Mutations in a minibinder against a DUF4376 domain-containing protein

The target is a DUF4376 domain-containing protein.

Target sequence: MNVYAKIGDSLQQIGGQCPPGWISMVGLRPAPEFIAAETGEWVDAASLATLADVKAAKLAEINEAFDGAAQALTAGYPEAERLTWDTQRAEALAWQADPQAATPYLDGLALARGITAEDMRQKTLDQTLLFLQASQQLVGKRQRLRDAIEVAEDEATVQAIAWEEP

Starting binder sequence: SNEEDDDPVFIGDGVDNIAEIRRMIRGLRKYIRKMKAKGSDEEDIRELERLLRELERKLRAKEAAQ

Folding the sequences together gives this model.
Amino acid sequence: MNVYAKIGDSLQQIGGQCPPGWISMVGLRPAPEFIAAETGEWVDAASLATLADVKAAKLAEINEAFDGAAQALTAGYPEAERLTWDTQRAEALAWQADPQAATPYLDGLALARGITAEDMRQKTLDQTLLFLQASQQLVGKRQRLRDAIEVAEDEATVQAIAWEEP
Amino acid sequence: SNEEDDDPVFIGDGVDNIAEIRRMIRGLRKYIRKMKAKGSDEEDIRELERLLRELERKLRAKEAAQ
Repeated sequence: MNVYAKIGDSLQQIGGQCPPGWISMVGLRPAPEFIAAETGEWVDAASLATLADVKAAKLAEINEAFDGAAQALTAGYPEAERLTWDTQRAEALAWQADPQAATPYLDGLALARGITAEDMRQKTLDQTLLFLQASQQLVGKRQRLRDAIEVAEDEATVQAIAWEEP
Repeated sequence: SNEEDDDPVFIGDGVDNIAEIRRMIRGLRKYIRKMKAKGSDEEDIRELERLLRELERKLRAKEAAQ
């Protein structure tokens, strides 16, 4: 008995000639919820919600690991202090580019902290560059893994992708 | 001729139209009679008859819902 179907579809042709772009199946569709696989086997459509779902689950796993690593960069600092970091970093980077640039926030912070404005500027610049490099590595890693997930063509390739790979 | 005997039967499950389901049932009954007349494998005939019963149940459910 000849059974034909189009890959990904539940419609079957029994008898006759295989239509263009259809494939020979190993037998009749076992139940209405089955669809044709590339192998000529009928597969449960619910179990084939599958490469896209596996990709979405893997991306969520990678994003969660990224969030954990990124949160560690700011751990131990009060939220109100963390909110000032963008201002501090912008002044430090501007000062690196132009030693005559004004650093009004850093000057006030230096005074309140009891160190020189020059010391505060240099300390802030050093910490800014370390933070930028660390965050760039985390963001770049997440984006590389996201891109690898996107282009993967099978479940085994997706499952091999992990945050903790070497 | 053999070409007339090879008329294909299309069986889909996305069809909710009673007239289309009746057409599938008629085609499948005709195909089963041809397979029996050719002395085809009994397991194949049993599977075709299972499929026919599924379509007949679907038809009855659709008619009852009208």

The structures and binding effects described here all come from computation, and none has been measured.

When D6N + E54D is introduced into the starting design, the predicted complex with the target is weaker. The binder's loop residue Asp6 only grazes target Gly16, and its Glu54, in the second helix, lies at the edge of target Pro30, Ala31 and Pro32. The mutations remove one charge and shorten the reach of another, and the variant cannot be placed reliably on the target. Such light contacts do not explain the loss. The starting design remains the template, the best design so far, on which the next mutations are made.

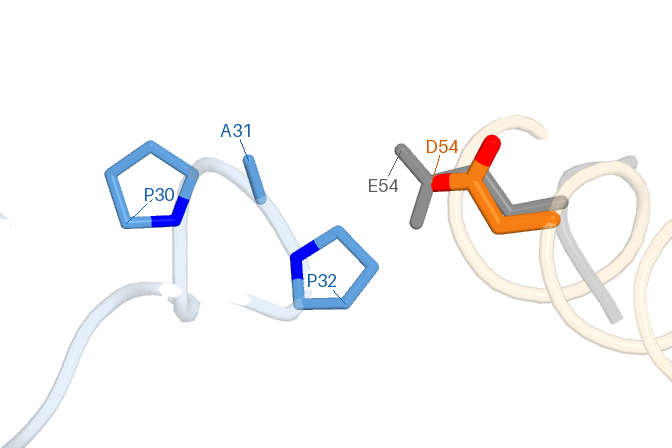
E54D near target Pro30, Ala31 and Pro32, with the old side chain in gray, the new one in orange and target residues in blue. Here and below, any dashes link polar atoms that lie close in one sampled model; a bond that most other predictions lack is treated as absent in the text.

Predicted binding of the target after D6S + R50Q + E54F deteriorates sharply. In the template, Arg50 of the second helix hydrogen-bonds to the backbone of target Arg29 and Pro30. Glutamine is shorter and uncharged and may not reach that far, while phenylalanine adds a bulky ring nearby. No dependable pose emerges to tell these effects from that of Ser6, and the mutations are dropped.

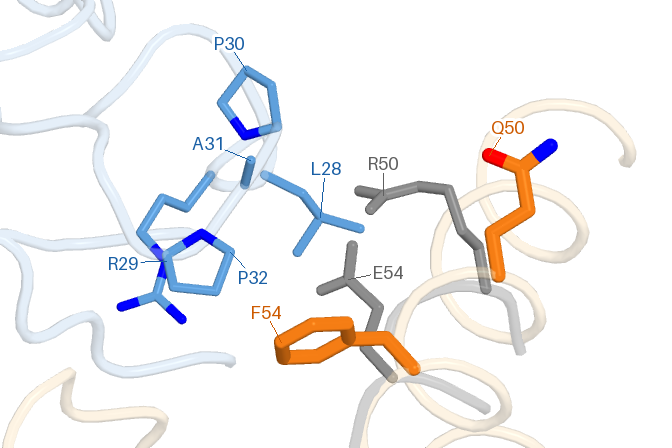
E54F and R50Q beside the target stretch from Leu28 to Pro32.

Under F10L + E47R, the modelled interface becomes weaker. Phe10, on the binder's strand, rests against target Gln13 and Trp22, and leucine would offer them a smaller surface with no aromatic face. E47R reverses a charge in the second helix at the fringe of target Leu28. Losing the ring is a plausible cause, but the variant's placement is uncertain. The template stays.

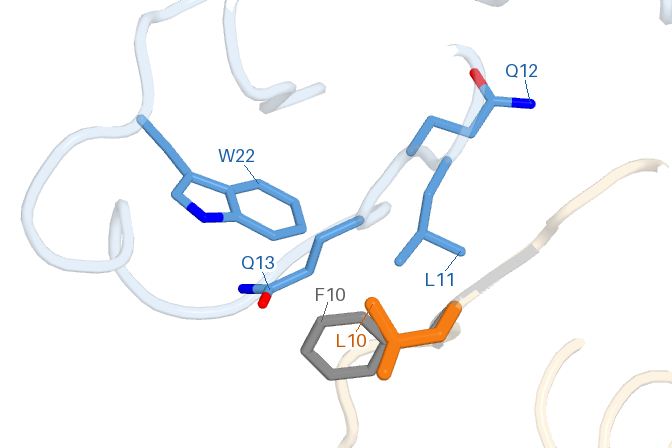
F10L with target Leu11, Gln12, Gln13 and Trp22.

When E47Y + L48W is introduced, the predicted complex is much weaker. Leu48 of the binder's second helix sits against a hydrophobic patch formed by target Met1, Ile14 and Leu28. Tryptophan may be too large there, especially with another ring next door at position 47, although no reliable pose confirms this. Neither mutation is kept.

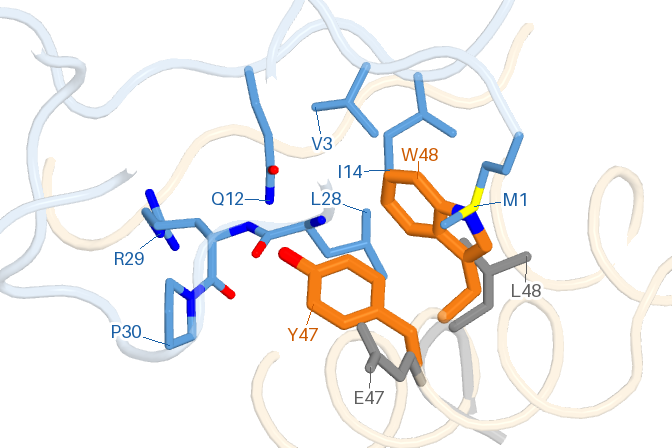
L48W and E47Y laid onto the template's pose, near target Met1, Ile14 and Leu28.

Computed binding after D44E + E54Q falls steeply. Asp44, in the binder's second helix, lies against target Met1, and glutamate lengthens it by a methylene group. Gln54 keeps the shape of glutamate without its charge. Both changes are conservative, yet the variant finds no settled position, and the old contacts give no clear reason. The template is unchanged.

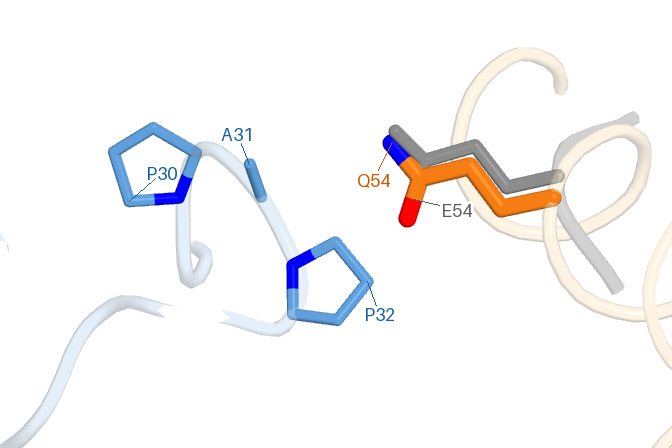
E54Q beside target Pro30, Ala31 and Pro32.

Under P8Q + G12F, the predicted interface becomes far weaker. These loop residues flank the binder's strand, whose Val9 and Ile11 form backbone hydrogen bonds with target Ile14 and Gln12. Pro8 leans on target Gln13, and Gly12 skims Leu11 and Arg29. Freeing the backbone at one end and adding a ring at the other could disturb the strand pairing, but the pose is too uncertain to say. The pair is set aside.

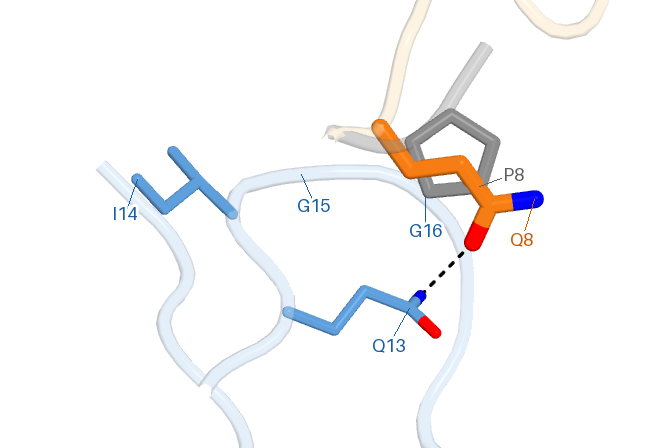
P8Q alongside target Gln13, Ile14, Gly15 and Gly16.

When Y31F + E47A + R50A is introduced, the modelled complex is much weaker. Tyr31, in the binder's first helix, covers target Ile14 and Gly15, and phenylalanine retains its ring. The alanines trim the second helix, removing a marginal contact with target Leu28 and the group that bonds to the backbone of Arg29 and Pro30. As with R50Q, losing the arginine may matter, but the design has no trustworthy pose and no mutation is isolated. The starting design is still the template.

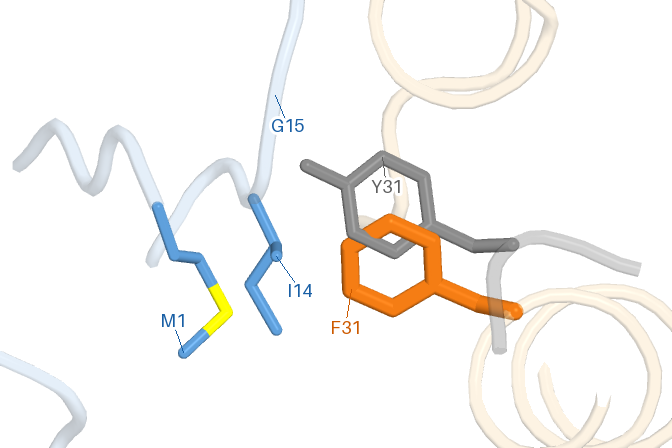
Y31F with target Met1, Ile14 and Gly15.

Predicted binding after E3T + G12D + D13E improves. In the loop following the binder's strand, Asp12 hydrogen-bonds to target Ser10 and lies against Leu11, where glycine made only glancing contact. Glu13 keeps the contact that aspartate had with target Pro32 and also reaches Arg29, forming a salt bridge. Position 3 has no steady contact before or after. Acidic side chains appear to suit the surroundings of Arg29, though the credit cannot be divided. This design becomes the template.

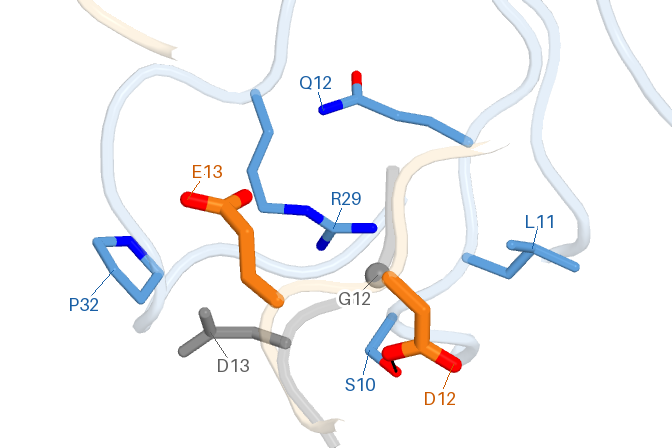
D13E and G12D among target Ser10, Leu11, Gln12, Arg29 and Pro32.

Under G14N, the computed interface becomes stronger. Gly14, in the same binder loop, merely brushes target Ser10, whereas asparagine hydrogen-bonds to Arg29. Its amide can both accept and donate hydrogen bonds without adding charge to an already acidic loop. The mutation is made alone, so the gain belongs to it, and it is carried forward.

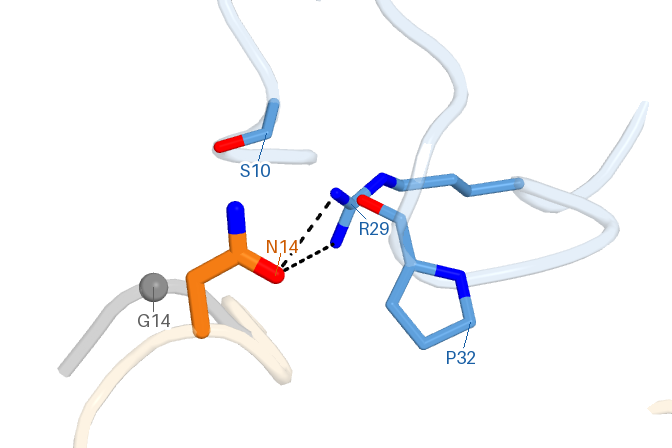
G14N with target Ser10, Arg29 and Pro32.

When D12Q + E47K is introduced, the predicted complex is far weaker. In the current template, binder Asp12 forms a salt bridge with target Arg29 as well as engaging Ser10 and Leu11, though it sits close to the like charge of target Asp9. Glutamine would relieve that repulsion but forfeit the salt bridge. Because Glu47 hardly meets target Leu28, position 12 is the likelier cause, with no reliable pose to check. Both mutations are discarded.

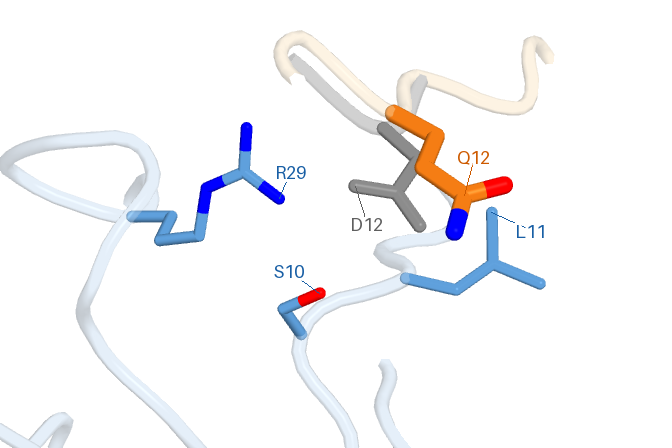
D12Q near target Ser10, Leu11 and Arg29.

Modelled binding after E4A + Y31F improves. Glu4 had no lasting contact, but Ala4 hydrogen-bonds through its backbone to target Asn2 and Gln17. The neighboring binder residues settle too, with Ser1 bonding to the backbone of target Met1 and Thr3 to Asn2. Phe31 covers Ile14 and Gly15 as tyrosine did. A small, neutral residue may let the binder's N-terminus lie closer to the target, although either mutation could contribute. Y31F, earlier part of a design that fared badly, now enters the template along with E4A.

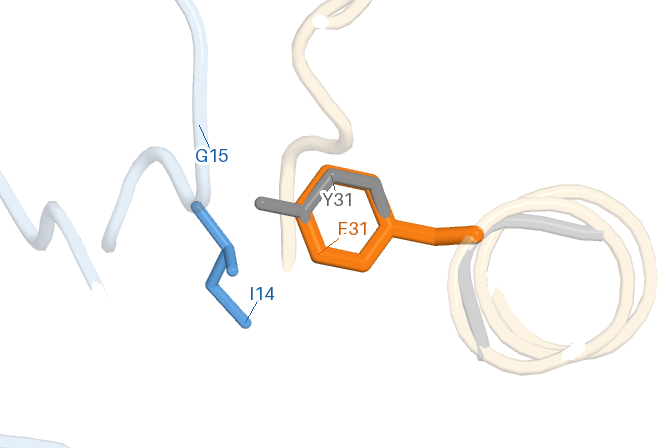
Y31F against target Ile14 and Gly15.

Under D6M + E54A, the predicted interface becomes stronger. Binder Met6 keeps the backbone hydrogen bond that Asp6 makes with target Gly16 in the template, and position 54 is by now out of steady contact with either side chain. Elsewhere, binder Asp12 no longer sits near target Asp9, but Glu13 loses its salt bridge with Arg29 and Asp44 its hydrogen bond to the backbone of Met1. These mixed changes do not clearly explain the gain. This design is the new template.

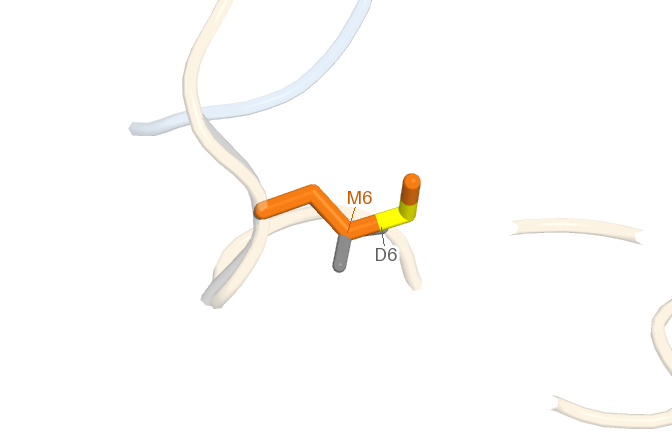
D6M, with no target residue close enough to be drawn.

When E47K + L48I is introduced, the predicted complex is about as tight as before. Binder Ile48 meets target Met1, Ile14 and Leu28 just as leucine does, and Lys47 remains peripheral, near Leu28. Binder Val9 loses its packing against Ile14. The patch seems to accept either aliphatic isomer, and the tolerance of lysine here points further to D12Q as the cause of the earlier loss. With no clear gain, the template stays.

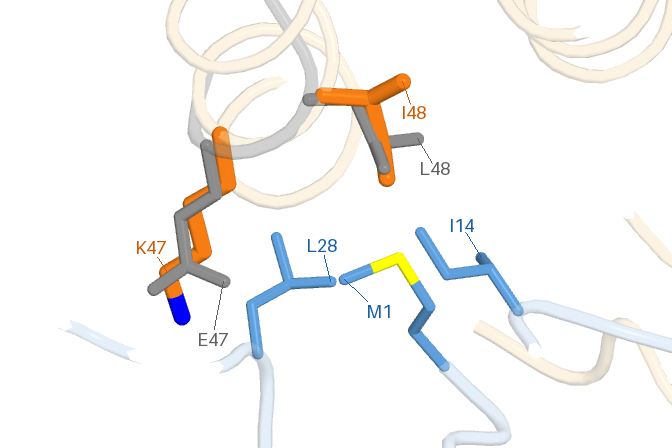
L48I and E47K with target Met1, Ile14 and Leu28.

Computed binding after D44I + L48F deteriorates greatly. Binder Ile44 still touches target Met1, and Phe48 still reaches Met1, Ile14 and Leu28. The losses lie elsewhere, as binder Ser1 and Thr3 give up contacts with Met1, and Pro8 its contact with Gly16. Extra bulk around Met1 may displace the binder's N-terminal segment, which would also fit the result with L48W, but neither mutation is tested alone. They are not retained.

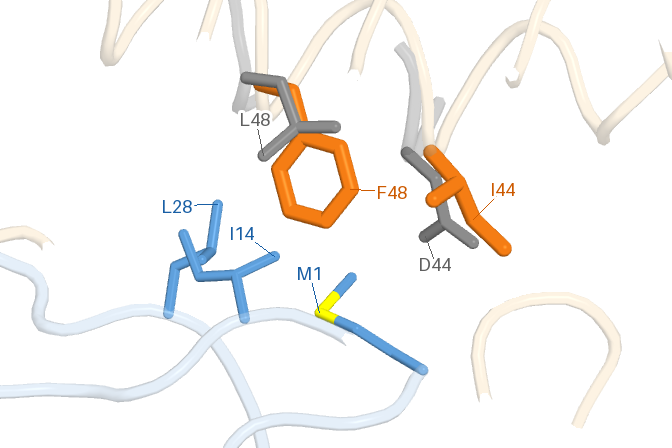
L48F and D44I beside target Met1, Ile14 and Leu28.

Under A4R + N14Q + F31Y, the modelled interface becomes much weaker. Arginine puts a long, charged side chain where binder Ala4 approaches target Asn2 and Gln17. Glutamine lengthens binder Asn14, which in the template bonds to both target Arg29 and the backbone of Pro32, and tyrosine restores a hydroxyl near Ile14 and Gly15. The variant cannot be positioned with confidence, and any of these changes could be responsible. The template is kept.

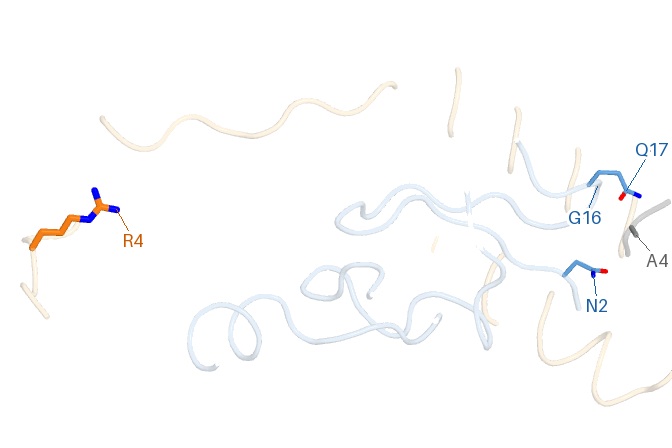
A4R laid onto the template's pose, near target Asn2, Gly16 and Gln17.

When D12S is introduced, the predicted complex is far weaker, and no reliable pose is found. Serine might still hydrogen-bond to target Ser10, but it offers less surface to Leu11 and cannot form a salt bridge with Arg29. This single mutation shows how much the template depends on Asp12. Together with D12Q, it suggests that polarity alone is not enough and that the carboxylate matters. Asp12 stays.

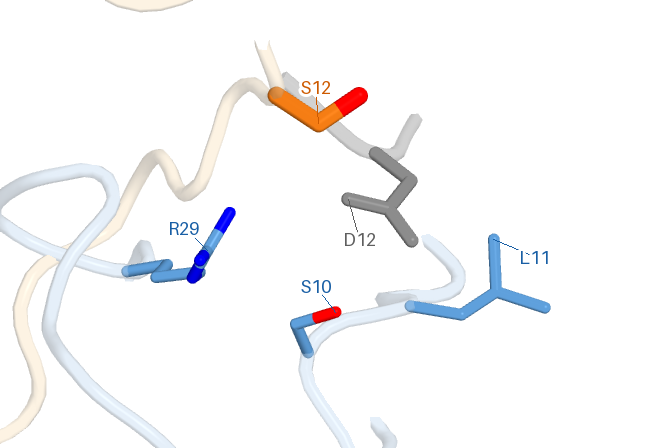
D12S laid onto the template's pose, with target Ser10, Leu11 and Arg29.

The best design overall carries E3T + E4A + D6M + G12D + D13E + G14N + Y31F + E54A. It is predicted to bind far better than the starting design, and its interface is modelled with confidence.

Final binder sequence: SNTADMDPVFIDENVDNIAEIRRMIRGLRKFIRKMKAKGSDEEDIRELERLLRALERKLRAKEAAQ

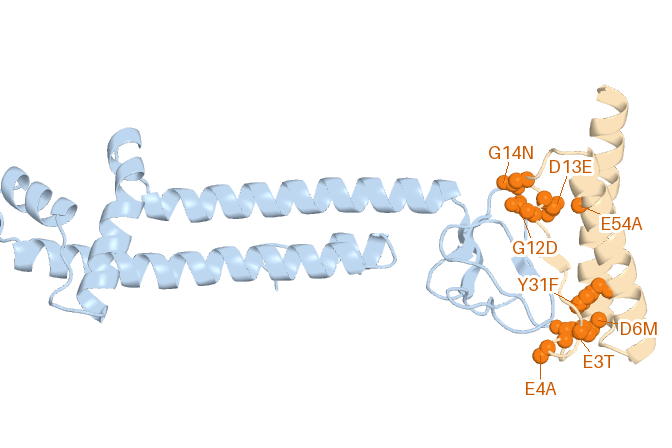
The whole final complex, with the target in pale blue, the binder in pale orange and the side chains that differ from the start as orange spheres.

The predictions favor a binder whose strand pairs with target Gln12 and Ile14 through the backbone of Ile11 and Val9, with Pro8 before it and an aromatic ring at position 10 against Gln13 and Trp22. The best-supported side chains lie in the following loop: aspartate at 12, facing target Ser10, Leu11 and Arg29, and asparagine at 14, bonding to Arg29 and Pro32. Glu13 accompanies them against Pro32. The binder's N-terminus holds target Met1, Asn2, Gly16 and Gln17 largely through its backbone, and appears to do well with small, neutral residues at positions 3 and 4.

The target's hydrophobic patch is served by phenylalanine at binder position 31 and leucine or isoleucine at 48, with Asp44 beside Met1. The clearest thing to avoid is trading Asp12 for a neutral polar residue. On weaker evidence from combined mutations, the predictions also disfavor aromatic bulk at 48 and the replacement of Pro8, Phe10 or Asp44. Designs lacking Arg50 also fare poorly, although that residue is not among the final design's contacts.